# Side-chain changes in a minibinder directed at the acetyltransferase RimI

RimI is a bacterial enzyme that acetylates the N-terminus of ribosomal protein S18. The site considered here comprises strand residues flanked by helices and loops, and it mixes nonpolar side chains with charged groups and exposed backbone. A helical minibinder of 90 residues lays its first helix across this surface, with further contacts from its second and fourth helices.

Target sequence: MFDIFQADLSQAHQAQALVDLMDEYARHPMGQGKPLDAAIKQQLPQALQARTDSFHVLAFDGQRPVGLVNCFEGFSTFACKPLVNIHDVIITAAYRGQGLTRQLFAKVEELARERGCCKLTLEVLEGNQQAKKAYQALGFAGYQLDPEMGQALFWEKKL

Starting binder sequence: SGLTDEELEYAILMDMGFVKFARFAFENNFSVEEIVRRLRLAAPGIPEEDFEELERRLKEAKDKKEAQKITYDFMIKHSKEFAEGGAKWQ

In silico complex, binder last:
């Protein structure tokens, strides 16, 4: 049984839990392959706490932090309502395969609705049919204005 | 719709990891050797011949965009092994 709640980063224990889970991901071969920079570990909770357009969900098994979702608010100008982008979903290795992801997404949806958001967004690789099927089971769908023109793309320019 | 909670969770976690890995690796100009080394560690169940093929294709890539696509396609093709390798249960 997991305690799943919106993180209060003014609480040292919860701020440390966020940092520890981000650090675990950073250490993974598919992450940074090394610990988070010490300066980032010190600055991240304060930087996130200072934002009014983010929220974070923690999952605990007793006193052990086991899951984290970092969410950042965007805005739909056409709807004149906020939206929430799910940026990071992290589950500590020992707790994977237990259905925690569905519980985390449910809490994110609950919090997004409380904020008046009109939708949740995330990125998924176009060619990853397994992931698309999983997200569809959670109610997500790709954005497409015209089937002949294809799906909307996410482009970037480095600054 | 036919997915267990475990299957759903692994599919989502692997997708997020794949996007983040590819972005991080290519933004930081990882060598072909470093990309392959990290993917071996993450998915030890993939046959070595597949890693050798990945390495060959990455070395032959004409630019960073092609190399990124090759890496994405490899991770998607082997998503089961990444889910199993990175999250093996005791």
């Amino acid at each position: 049984m997991f305690d799943i709640f919106q993180a209060d980063l003014s609480q040292a224990h919860q701020a440390q839990a966020l940092v520890d889970l981000m650090d675990e991901y950073a250490r993974h071969p598919m992450g940074q392959g090394k610990p988070l920079d010490a300066a980032i570990k010190q600055q991240l909770p304060q930087a996130l706490q200072a934002r009014t357009d983010s929220f974070h969900v923690l999952a605990f098994d007793g006193q052990r932090p086991v899951g984290l979702v970092n969410c950042f608010e965007g805005f739909s100008t056409f709807a004149c309502k906020p939206l929430v982008n799910i940026h990071d979903v992290i589950i500590t290795a020992a707790y994977r395969g237990q259905g925690l992801t569905r519980q985390l997404f449910a809490k994110v949806e609950e919090l997004a609705r409380e904020r008046g958001c009109c939708k949740l967004t995330l990125e998924v690789l176009e060619g990853n049919q397994q992931a698309k099927k999983a997200y569809q089971a959670l109610g997500f769908a790709g954005y497409q204005l015209d089937p002949e023109m294809g799906q909307a793309l996410f482009w970037e320019k480095k600054l | 719709s036919g997915l267990t909670d475990e299957e759903l969770e692994y599919a989502i976690l692997m997708d997020m990891g794949f996007v983040k890995f590819a972005r991080f690796a290519f933004e930081n100009n990882f060598s072909v050797e470093e990309i392959v080394r990290r993917l071996r560690l993450a998915a030890p169940g993939i046959p070595e011949e597949d890693f050798e093929e990945l390495e060959r294709r990455l070395k032959e890539a004409k630019d960073k965009k092609e190399a990124q696509k090759i890496t994405y396609d490899f991770m998607i093709k082997h998503s089961k092994e990444f889910a199993e390798g990175g999250a093996k249960w005791q």

All structures and outcomes below are computational predictions of binding, and none has been measured. Each mutant carries one change to the binder and is compared with the current lead, the best design up to that point.

## Y72A

The binder bearing Y72A is predicted to outperform the starting design. In binder helix 4, Y72 rests against target L125, which the alanine scarcely reaches. Meanwhile, binder D15 gains contact with target L125 and binder V19 with target V124, although binder L13 loses target V89. Removing the bulky ring may let helix 1 settle more closely against this target loop. The mutant becomes the current lead.

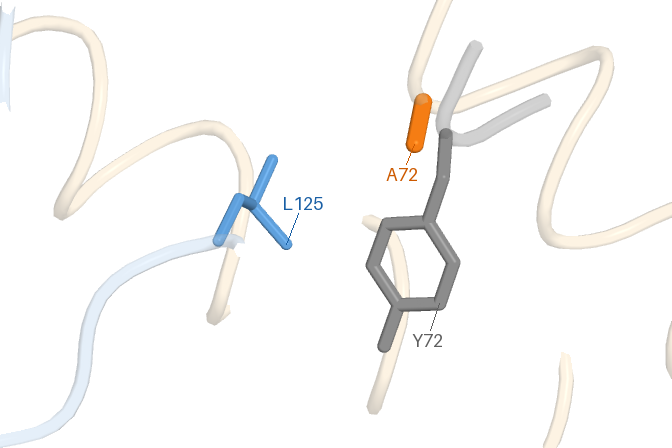
Y72A beside target L125, with the old side chain in gray, the new one in orange and the target in blue. Dashes in these pictures mark polar contacts in a single prediction; some don't hold up in repeat predictions, and the text doesn't count them.

## R38Q

R38Q gives a worse binder in the prediction. From binder helix 2, R38 lies against target P29 and forms hydrogen bonds to the backbone of target P29, G31 and Q32. Glutamine only grazes this loop, probably because it lacks the reach of arginine and its ability to address several carbonyl oxygens at once. The lead retains R38.

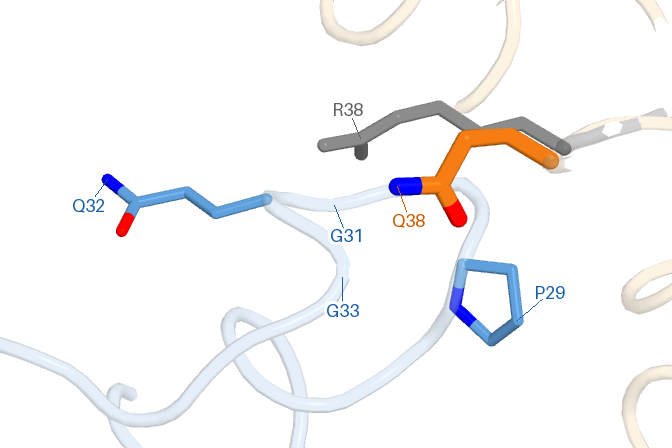
R38Q with target P29, G31, Q32 and G33.

## D15K

D15K is expected to weaken the complex greatly. In binder helix 1, D15 nestles among target V124, L125, N128 and A131, hydrogen bonding to N128 and to the backbone of L125. The lysine mutant cannot be placed reliably on the target, so its contacts are unknown. A plausible reading is that this niche calls for a short hydrogen-bond acceptor, a role that a long, positively charged donor cannot fill. D15 stays.

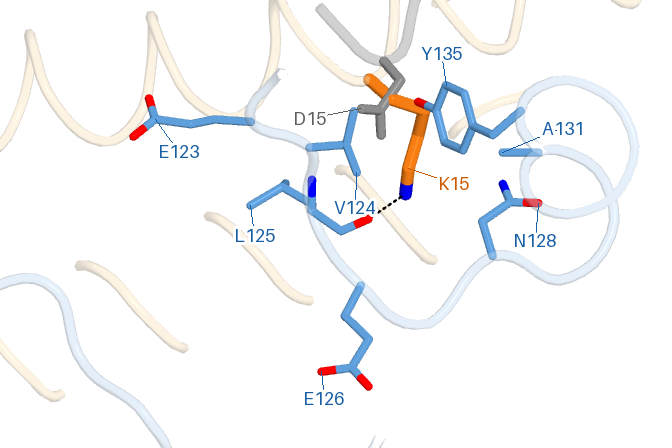
D15K among target residues including V124, L125, N128 and A131.

## L13M

The modeled complex suggests that L13M loosens binding relative to the current lead. In binder helix 1, L13 contacts target I91 and R96. Methionine keeps I91 and adds target V89 and I90, but gives up R96. The wider contact with the strand brings no benefit, perhaps because a flexible, unbranched chain fits this spot less well than compact, branched leucine. The change is dropped.

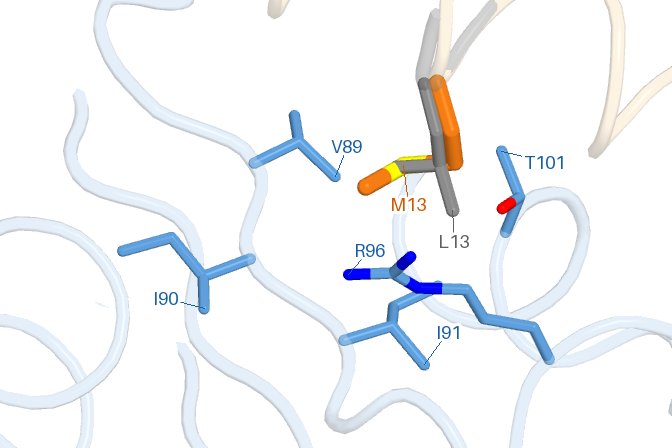
L13M with target V89, I90, I91, R96 and T101.

## G17M

The computed verdict on G17M is improved binding. Having no side chain, G17 in binder helix 1 only just approaches target Y25 and M30. Methionine extends to target H28 and M30, and binder L13 regains its contact with target V89. The new side chain probably fills a gap with nonpolar surface, and it may also steady the helix, since methionine favors helical structure more than glycine does. G17M joins Y72A in the current lead.

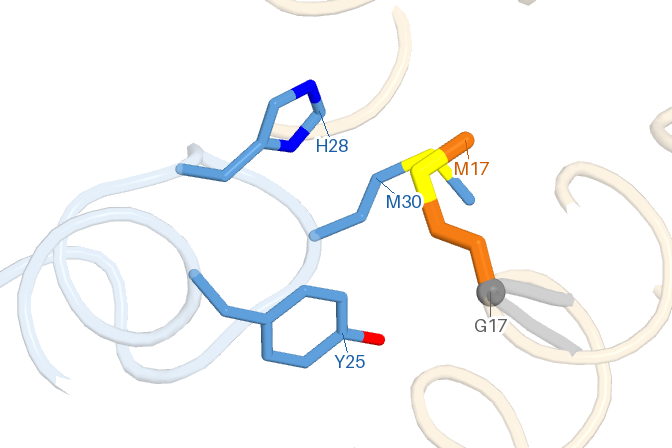
G17M with target Y25, H28 and M30.

## L13F

The binder bearing L13F is predicted to fall far short of the current lead. Binder L13 here touches target V89, I91 and R96, whereas phenylalanine retains only R96. One helical turn away, binder E9 loses its hydrogen bond to the backbone of target Q98 and its contact with target G99. The ring appears too bulky for the space that leucine occupies, and may disturb the neighboring polar contacts as a result. Leucine is kept.

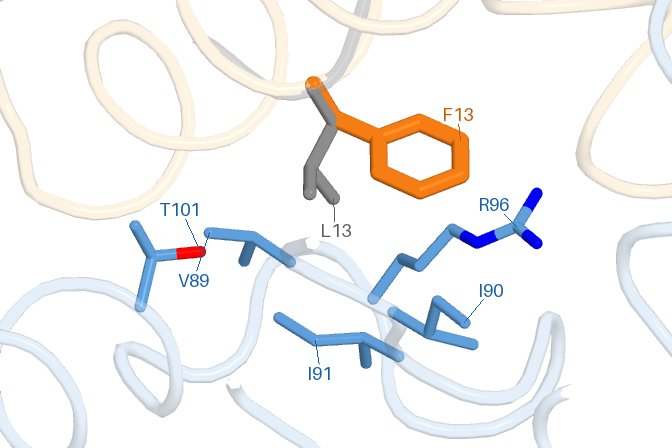
L13F near target V89, I90, I91, R96 and T101.

## D5E

D5E brings essentially no change in predicted binding. Near the start of binder helix 1, D5 forms a salt bridge with target R102. The longer glutamate preserves the bridge and also leans against that arginine, while binder I12 loses contact with target F105. The two acids seem interchangeable here, and the lead keeps D5.

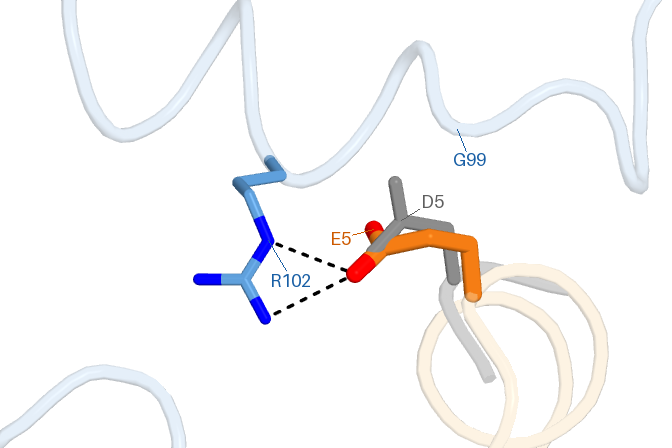
D5E with target G99 and R102.

## M16F

M16F is expected to leave the strength of the complex about the same. In binder helix 1, M16 touches target V89, while phenylalanine spreads across target I86, D88, V89 and Y135. Next to it, however, binder D15 no longer packs against target L125 and N128. These gains and losses may offset each other. The change is not carried forward.

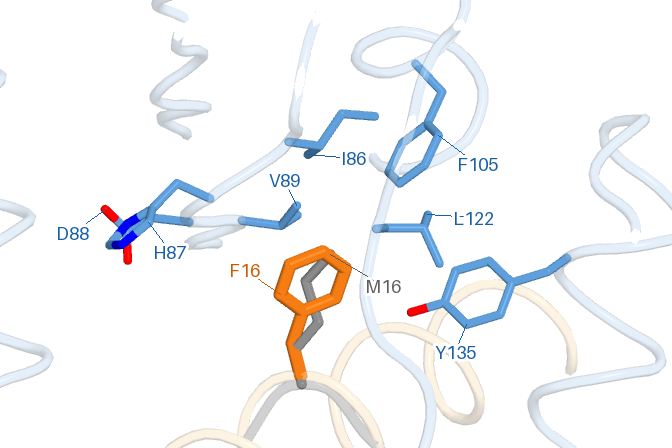
M16F among target residues including I86, D88, V89 and Y135.

## G86Y

The modeled complex suggests that G86Y tightens binding relative to the current lead. In binder helix 4, G86 offers only a hydrogen bond from its backbone to target R96. Tyrosine preserves that bond and adds packing against target H28 and R96, whose flat side-chain groups are natural partners for an aromatic ring. This added surface probably accounts for the gain.

Elsewhere, binder E9 acquires a hydrogen bond to the backbone of target G99, binder M17 reaches target Y25 and binder V19 reaches target E123, while binder D15 loses its packing against target L125. The current lead now carries Y72A, G17M and G86Y.

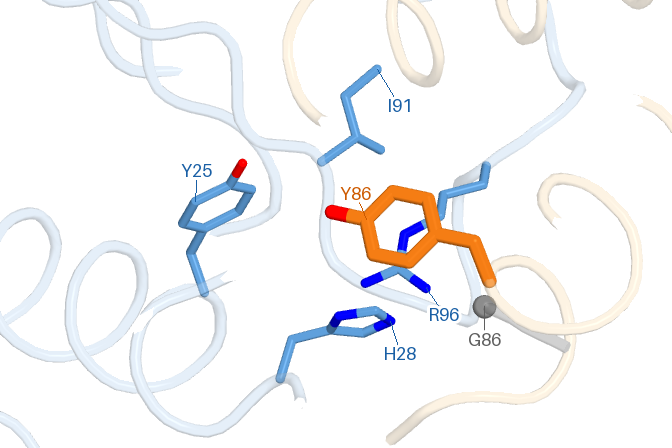
G86Y with target Y25, H28, I91 and R96.

## E6S

The binder bearing E6S is predicted to perform like the current lead. In binder helix 1, E6 lies against target G97. Serine maintains that contact and adds a hydrogen bond to the glycine's backbone. Such a bond may do little more than replace one to water, and neither the charge nor the length of glutamate seems necessary. The lead is unchanged.

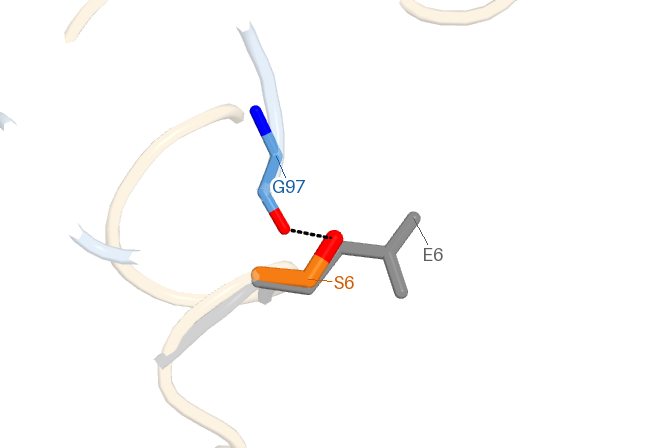
E6S beside target G97.

## M16F in the Y86 background

M16F, now made in the lead that contains Y86, yields no appreciable change in predicted binding. Binder M16 contacts target I86 and V89, and phenylalanine adds target H87, D88 and Y135. Binder D15 also gains packing and a hydrogen bond with target Y135. Since nothing is lost this time, a trade-off at D15 cannot account for both M16F results, and the contacts do not explain the lack of benefit. Methionine remains.

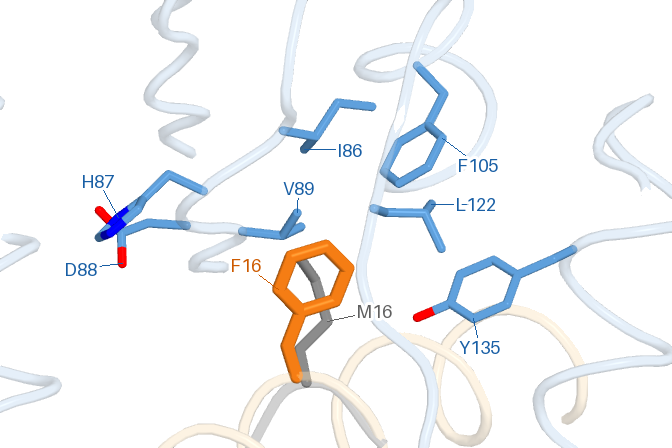
M16F with target residues including I86, H87, D88, V89 and Y135.

## L13F in the Y86 background

L13F is expected to weaken the complex formed by the lead containing Y86. Binder L13 sits against target V89 and I91, but phenylalanine exchanges both for target I90. Binder E9 loses hydrogen bonds to target T101 and to the backbone of target Q98, and binder L8 parts from target A134. New contacts elsewhere evidently do not compensate. In both backgrounds the ring gives up the same strand residues and unsettles E9, which supports the inference of a poor steric fit. The lead keeps L13.

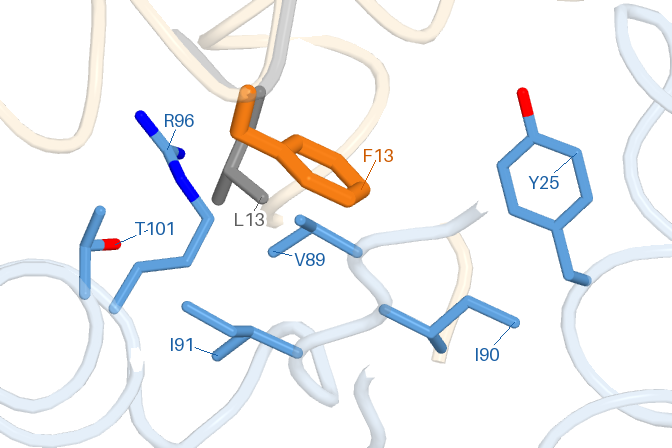
L13F with target Y25, V89, I90, I91, R96 and T101.

## D5A

The computed verdict on D5A is essentially unchanged binding. Alanine removes the salt bridge between binder D5 and target R102, leaving only a glancing contact with target G99. Taken with D5E, this suggests that the bridge contributes little, as is common for ion pairs accessible to water. The change is not adopted.

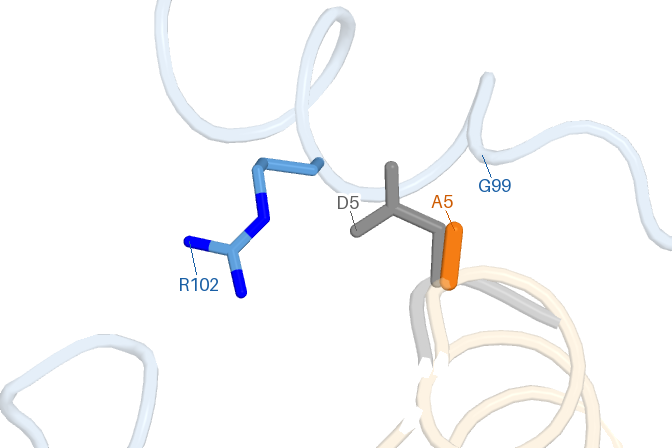
D5A with target G99 and R102.

## F24L

The binder bearing F24L performs about as well as the current lead in the prediction. In binder helix 1, F24 rests on target Q32, whereas the smaller leucine merely brushes target G31 and Q32. Contact between the ring and this polar loop residue therefore appears dispensable. The lead retains F24.

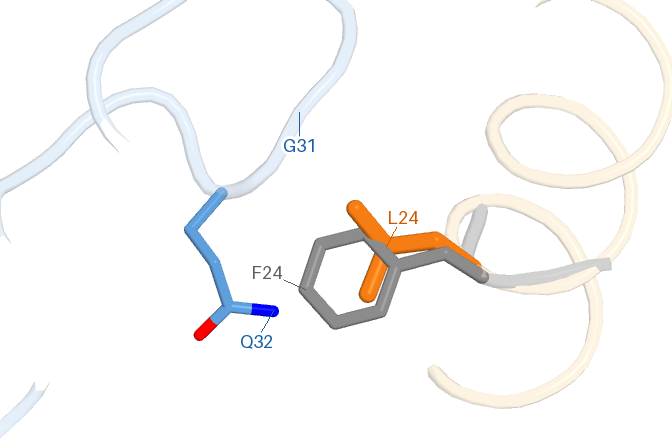
F24L with target G31 and Q32.

## E27S

E27S makes little difference to predicted binding. In binder helix 1, E27 forms a salt bridge with target K158 but also lies near the negative charge of target E156. Serine instead hydrogen bonds to E156 and, through its own backbone, to K158, while the backbone of binder W89 loses its bond to target R96. Removing an attraction together with a repulsion may leave the balance much as it was. E27 is kept.

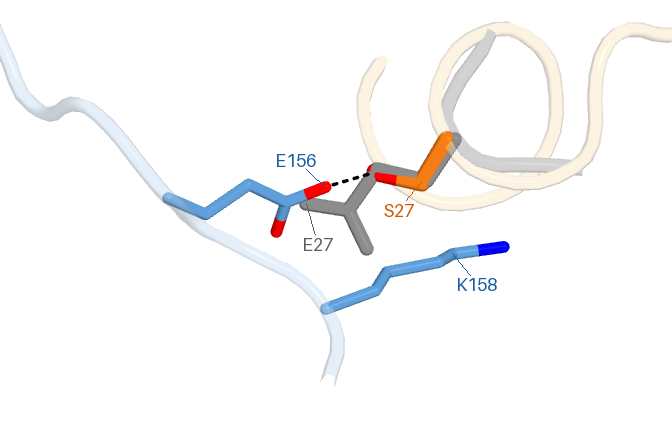
E27S with target E156 and K158.

## W89F

W89F is expected to leave the complex about as strong as before. In the binder's C-terminal loop, W89 lies against target H28 and P29. Phenylalanine shifts to target R27 and H28, and its backbone still hydrogen bonds to target R96. Either aromatic side chain seems adequate, and the lead stays as it is.

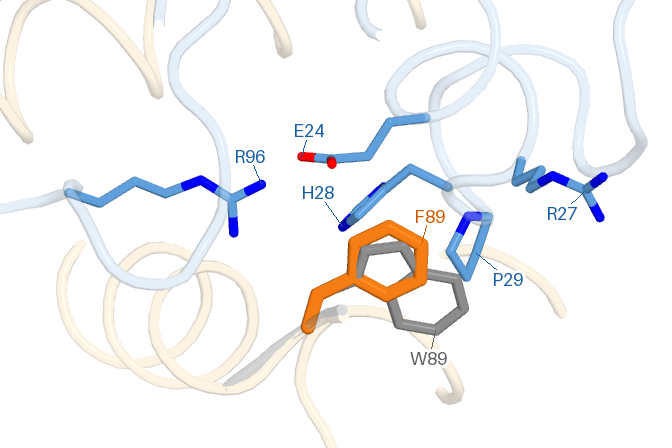
W89F with target E24, R27, H28, P29 and R96.

## The resulting design

The best design of the series combines Y72A, G17M and G86Y. It is predicted to bind far better than the starting design, and its interface is modeled with confidence.

Final binder sequence: SGLTDEELEYAILMDMMFVKFARFAFENNFSVEEIVRRLRLAAPGIPEEDFEELERRLKEAKDKKEAQKITADFMIKHSKEFAEGYAKWQ

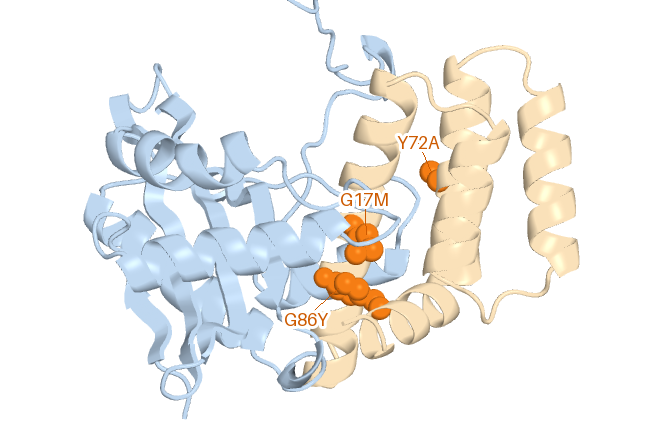
The whole final complex, with the target in pale blue, the binder in pale orange and the binder side chains changed by G17M, Y72A and G86Y as orange spheres.

## What RimI asks of a binder

The predictions favor a first helix that combines closely fitted nonpolar side chains with acids that bond to the target backbone. Leucine is preferred at binder position 13, against target V89 and I91, and aspartate at position 15, beside target L125 and N128. Binder E9 bonds to the target backbone from G97 to T101, binder I12 lies among target F105, Y135 and L138, and binder K20 pairs with target D88. These three also look central, although no mutant tests them directly.

The predictions also favor side chains long enough to reach the target segment from Y25 to Q32. These are methionine at binder position 17, arginine at 38 for backbone hydrogen bonds, and tyrosine at 86, which spans target H28 and R96. At binder position 72, by contrast, alanine is preferred to tyrosine. Binder positions 5, 6, 16, 24, 27 and 89 tolerate the alternatives tried, so an extra contact or salt bridge does not by itself mean stronger predicted binding.

The choices that the predictions disfavor most are lysine at binder position 15 and phenylalanine at 13. They also argue against methionine at 13, glutamine at 38, tyrosine at 72, and glycine at 17 or 86, where a side chain can reach the target.